# Side-chain swaps in a minibinder against a monooxygenase reductase

The target, from the reductase component of an Actinomycetes 4-hydroxyphenylacetate 3-monooxygenase: MAGFATGVIVLTVRDGRDDHGVTVSSFLSVSADPPTVLASLTTTSYLAEVLTRRDRWAATILSAGQRALAGRFAMSGRPGARVLLAAEPHHRGTASDALILDGGVAAFECATRDRVPAGDHTLFIADVLAIDPAPSAPAPLLRVNHRYVTPEPR

The starting 69-residue minibinder: SIYDNGEMTPEKAAWNKEDLSEWSKPMLEASIEKLRRQLASGKLSPKRRRFEEAALQFAEEALAELNAQ

The two are predicted to dock like this:
């Protein structure tokens, strides 16, 4: 698995007065019609627990310049997303009410349609409510061999 | 994520130090407060407690280095 290259995504969700977020590599497009995405989370993780009771969330696909943000949202013991983003460009998604990080490759606002147990993980299959494309199409942040990397220059 | 098993390895230790070096004082203080609350809760398995104690030590070291500047 370590040699499998992936994008890097921050999932965010609003839970009452709190905003939570986590860095994952387990986010993918499933269908164009209807527009459908999937996120896979460890069933016992805090974000998976929140998503059992909150249906709307967002996914920001990180750009190559956002390695520091990827680390913040991956750290065990991290504070809430508002603290992590206090000095970072972001906005609240109107469809999901979740925080969306600015400057990524793209952002998706999602509503969970199905939750599927898959071993020690739960798959969250979701309808796409809104897409926030990057106007400049920045290079994506990648992860391979347990490391964050950027695409090679052409 | 690859960091959910509760065991602090040398690779995770190096990774945590690199990531924490960019954190602001408010982020470090909030993290330390949260980790201390979790460790005081009595709800952590022995393996998870060891992992959280290591994370707290790294966050406290990062804050101490920031304050020494």
């Amino acid at each position: 698995m370590a040699g499998f290259a992936t994008g890097v995504i921050v999932l965010t969700v609003r839970d009452g007065r709190d905003d939570h977020g986590v860095t994952v590599s387990s986010f993918l497009s499933v269908s164009a019609d209807p527009p459908t995405v999937l996120a896979s989370l460890t069933t016992t993780s805090y974000l998976a627990e929140v998503l059992t009771r909150r249906d709307r969330w967002a996914a920001t696909i990180l750009s190559a310049g956002q390695r520091a943000l990827a680390g913040r949202f991956a750290m065990s013991g991290r504070p809430g997303a508002r603290v992590l983003l206090a000095a970072e460009p972001h906005h609240r998604g109107t469809a999901s009410d979740a925080l969306i990080l600015d400057g990524g490759v793209a952002a998706f606002e999602c509503a969970t349609r199905d939750r599927v147990p898959a071993g020690d993980h739960t798959l969250f299959i979701a309808d796409v409510l809104a897409i926030d494309p990057a106007p400049s199409a920045p290079a994506p942040l990648l992860r391979v061999n347990h490391r964050y990397v950027t695409p090679e220059p052409r | 994520s690859i960091y959910d098993n509760g065991e602090m390895t040398p690779e995770k230790a190096a990774w945590n130090k690199e990531d924490l070096s960019e954190w602001s004082k408010p982020m470090l203080e909030a993290s330390i407060e949260k980790l201390r609350r979790q460790l005081a809760s009595g709800k952590l398995s022995p393996k998870r407690r060891r992992f959280e104690e290591a994370a707290l030590q790294f966050a406290e070291e990062a804050l101490a280095e920031l304050n020494a500047q």

The site centred on a target helix carrying R67, G71 and R72, and the following loop from M75 to P79. Binder residues W15, L20 and W23 gathered around the target's M75, while the binder's second helix reached P79, V83 and L84. The structures were computed, so every binding effect here is a prediction rather than a measurement.

## E52Q

With E52Q made, recognition of the target was predicted to improve. In the binder's third helix, glutamate had only grazed target S76, and glutamine found no stable partner. Binder D19 also lost its salt bridge to target R67, so the contacts did not explain the gain. The swap was kept.

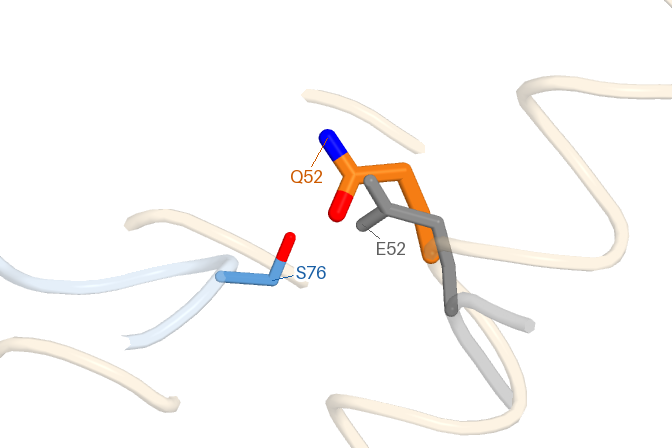
E52Q near target S76, with the old side chain gray, the new one orange and target residues blue. Throughout, dashed lines are the polar contacts of just the one model drawn; the description keeps to bonds found in a majority of the models.

## D19H

The binder was altered by D19H, and its predicted grip loosened sharply. The first-helix aspartate had rested against target G71 and M75. The histidine variant could not be placed reliably, leaving the cause unclear, and D19 stayed.

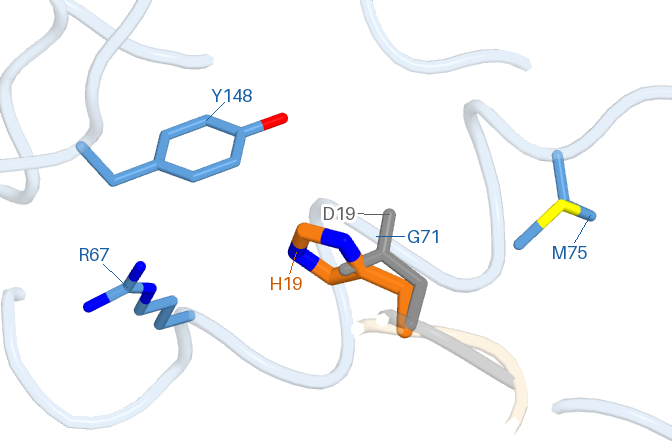
D19H laid onto the earlier pose, with target R67, G71, M75 and Y148.

## Y3D+M27L

Introducing Y3D+M27L greatly lowered predicted binding. Y3, in the binder's N-terminal loop, had lain against target T23, V24, A74 and R143, hydrogen-bonding to the last. M27, in the second helix, had touched target R72 and L84. No trustworthy pose emerged, and neither swap could be blamed separately.

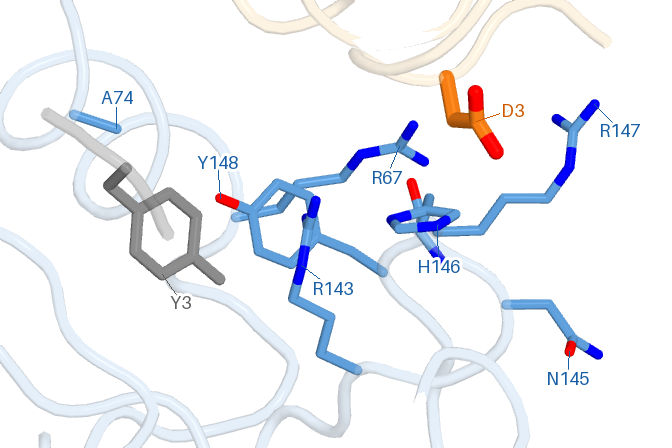
Y3D laid onto the earlier pose, with target residues including A74, R143 and H146.

## K34Y

By the model's reckoning, the K34Y variant was a far weaker binder than the best design so far. The second-helix lysine had hydrogen-bonded to the backbone of target R78. A rigid ring may have been unable to mimic that flexible donor, though there was no dependable pose to check.

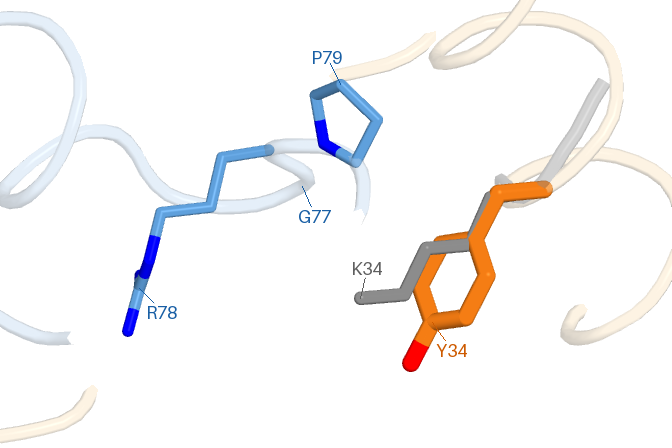
K34Y laid onto the earlier pose, with target G77, R78 and P79.

## Y3M

The Y3M variant probably bound worse, going by the prediction. Methionine kept neither tyrosine's packing nor its hydrogen bond to target R143. Binder W15 picked up R143, while binder D19 left target M75. In this pose, the ring and hydroxyl apparently offered something a flexible thioether could not, and Y3 was retained.

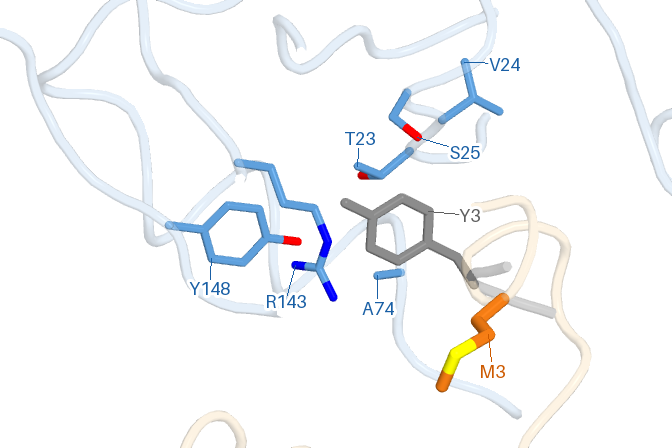
Y3M with target T23, V24, S25, A74, R143 and Y148.

## N5E+N16R

According to the prediction, N5E+N16R made the binder better at holding the target. Binder loop position 5 had no lasting contact before or after. In the first helix, R16 preserved asparagine's packing against target M75 and added hydrogen bonds to the backbone and side chain of S76. Arginine's longer reach was a plausible explanation, but neither swap was tested alone. Both were carried forward.

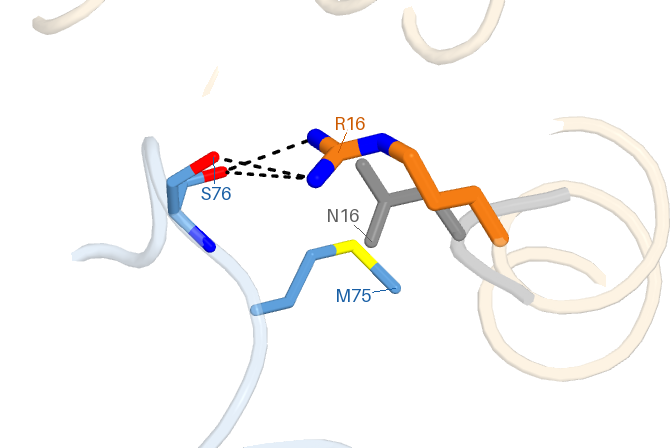
N16R with target M75 and S76.

## I2D+L35V

With I2D+L35V in place, recognition was expected to continue about unaltered. Position 2, near the binder's terminus, traded a glancing contact with target R143 for equally faint ones with V22 and S45. In the second helix, valine covered target G77 as leucine had. The pair was not adopted.

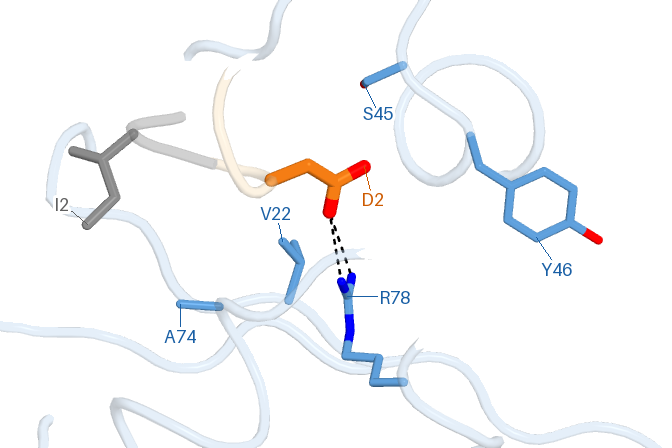
I2D, with the old binder laid onto the new pose, near target residues including V22 and S45.

## R16F+E22N

The binder was altered by R16F+E22N, which loosened its modelled grip considerably. Phenylalanine still lay against target M75 and S76 but could not supply arginine's hydrogen bonds. Further along the first helix, the shorter, neutral N22 gave up the salt bridge to target R72. Either polar loss could have caused the drop.

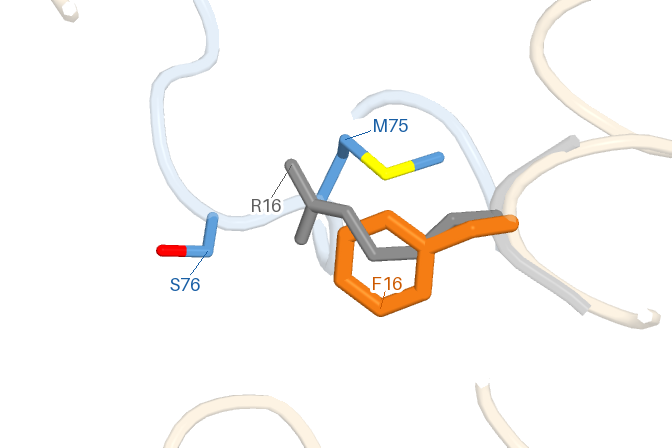
R16F with target M75 and S76.

## D19H in the N5E+N16R background

Introducing D19H this time raised predicted binding. Aspartate had touched target M75, whereas histidine settled against G71, where the lack of a side chain leaves room for a ring. Binder W15 gained packing against target A74 and M75, and binder E18 formed a salt bridge with target R67.

Only N5E+N16R separated this variant from the earlier D19H attempt, so that pair apparently changed what position 19 could accommodate. H19 joined the best design so far.

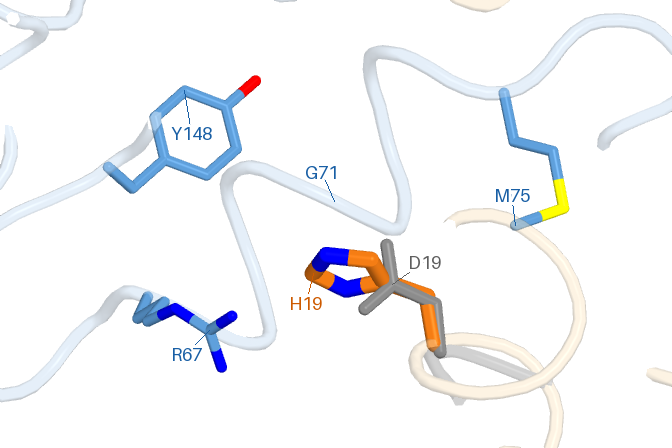
D19H with target R67, G71, M75 and Y148.

## P26I

By the model's reckoning, P26I gave about as good a binder as the best design so far. Both side chains merely brushed target V83 from the second helix, suggesting that isoleucine buried little extra surface. Proline stayed.

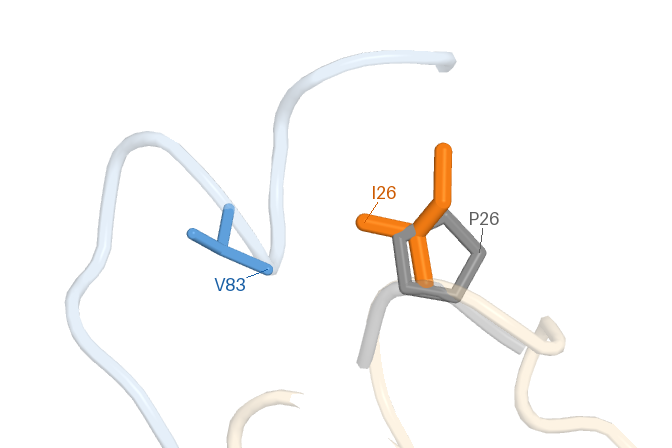
P26I with target V83.

## Q52N

The Q52N variant probably bound about equally, as modelled. By now binder Q52 was hydrogen-bonding to target S76, and the shorter asparagine lost that bond at no evident cost. The earlier benefit of E52Q may therefore have come from removing a negative charge. Q52 remained.

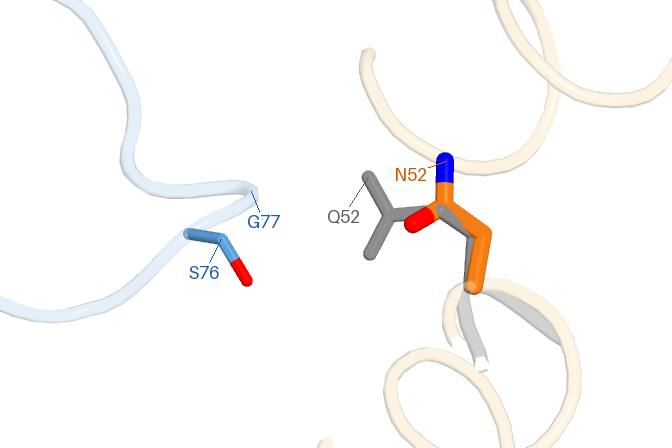
Q52N with target S76 and G77.

## Y3L

According to the prediction, Y3L made the binder no better or worse at holding the target. Binder Y3 had by this stage left its earlier patch for target H146, and leucine made no persistent contact. With the R143 hydrogen bond already gone, there was presumably less to lose than with Y3M. The swap was set aside.

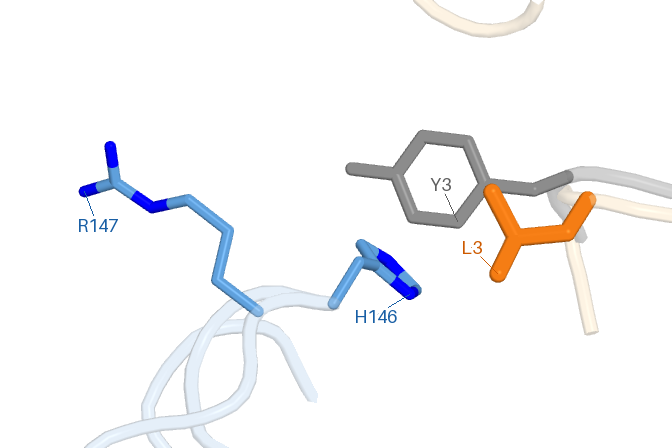
Y3L with target H146 and R147.

## W23Y

Once W23Y was made, predicted recognition deteriorated badly. Sitting between the binder's first two helices, tryptophan had spanned target R72, M75, R78 and P79. Tyrosine gained a hydrogen bond to the R72 backbone but lost R78. Binder E18 also lost its salt bridge, and E22 its packing against target A68 and R72. The broad indole seemed to fill this hollow in a way a new hydrogen bond could not replace.

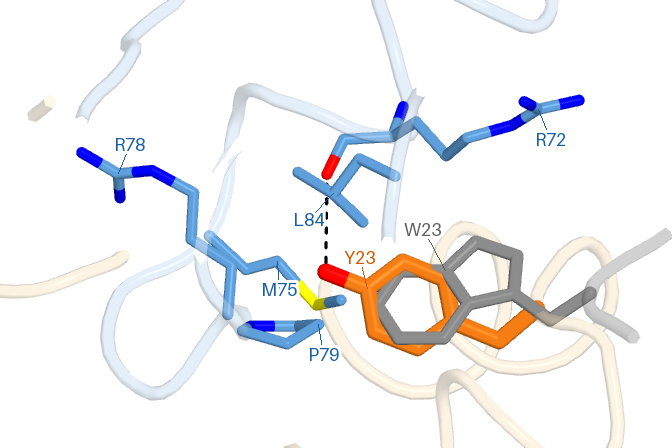
W23Y with target R72, M75, R78, P79 and L84.

## Y3F

The binder was altered by Y3F, and its computed grip stayed much as it was. Phenylalanine leaned on target H146 just as tyrosine had, suggesting the hydroxyl was dispensable in this arrangement. The swap was not kept.

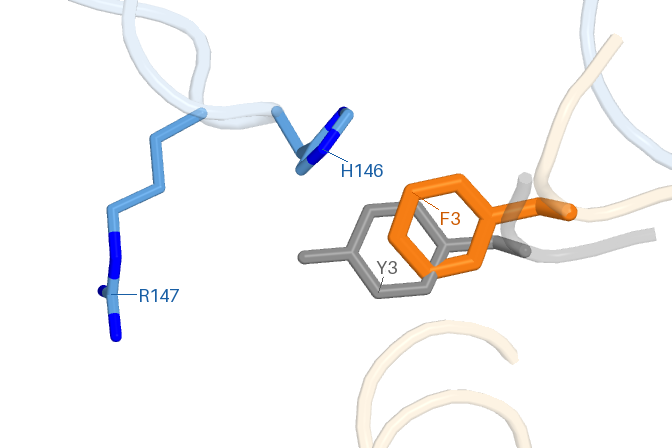
Y3F with target H146 and R147.

## R48N

Introducing R48N left predicted binding essentially intact. Shortening this third-helix residue removed its hydrogen bond to target S76, and binder Q52 lost its own as well. Those bonds may have been redundant, since binder R16 also engaged that serine. R48 stayed.

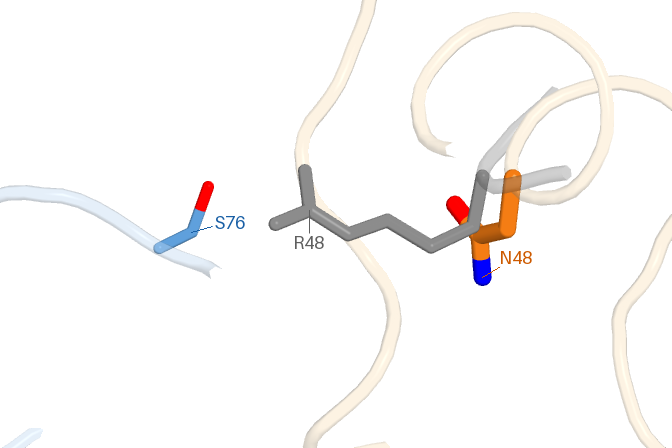
R48N with target S76.

## H19F

By the model's reckoning, the H19F variant was much weaker than the best design so far. Binder H19 had fitted against target G71, but phenylalanine yielded no convincing complex. Its larger, nonpolar ring may have suited the spot poorly, though no contacts could confirm that.

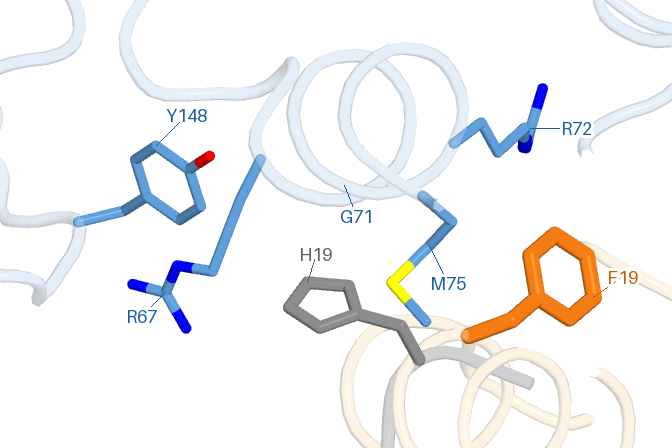
H19F laid onto the earlier pose, with target R67, G71, R72, M75 and Y148.

## The resulting design

The overall best carried N5E+N16R+D19H+E52Q and was predicted to bind far better than the start.

Its sequence: SIYDEGEMTPEKAAWRKEHLSEWSKPMLEASIEKLRRQLASGKLSPKRRRFQEAALQFAEEALAELNAQ

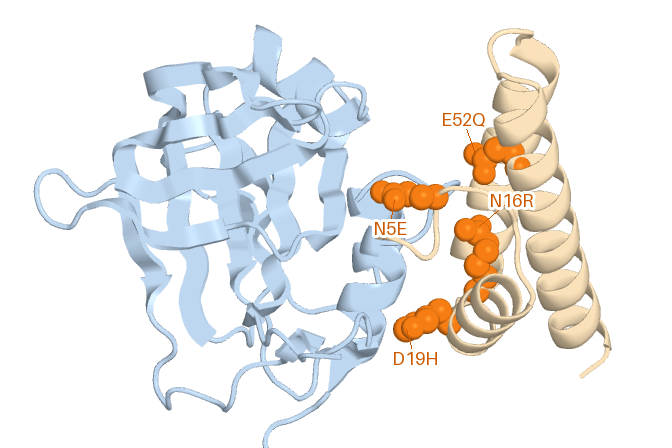
The final complex, with the target pale blue, the binder pale orange and the side chains that differ from the start as orange spheres.

## What this target wants from a binder

The predictions favored a hydrophobic cluster around target M75, built from binder W15, L20 and W23, with M27 extending it to target V83 and L84. At binder position 23, even tyrosine was a poor substitute for tryptophan.

Around that cluster, they favored long hydrogen-bond donors facing the target loop: binder R16 to S76, and binder K34 to the R78 backbone. The acidic binder residues E18 and E22 paired with target R67 and R72, although E18 was never swapped, and positions 16 and 22 changed only in double swaps. Binder position 52 did better with a neutral amide than with glutamate. Position 19 favored histidine against target G71, but only with N5E+N16R present.

The swaps to avoid were W23Y, K34Y, H19F, R16F+E22N and Y3D+M27L, along with Y3M while the tyrosine engaged target R143. Binder positions 2, 26, 35 and 48 tolerated what was tried, as did position 3 once it had shifted. A swap's predicted value could depend on the rest of the design, so it is worth retesting after other positions change.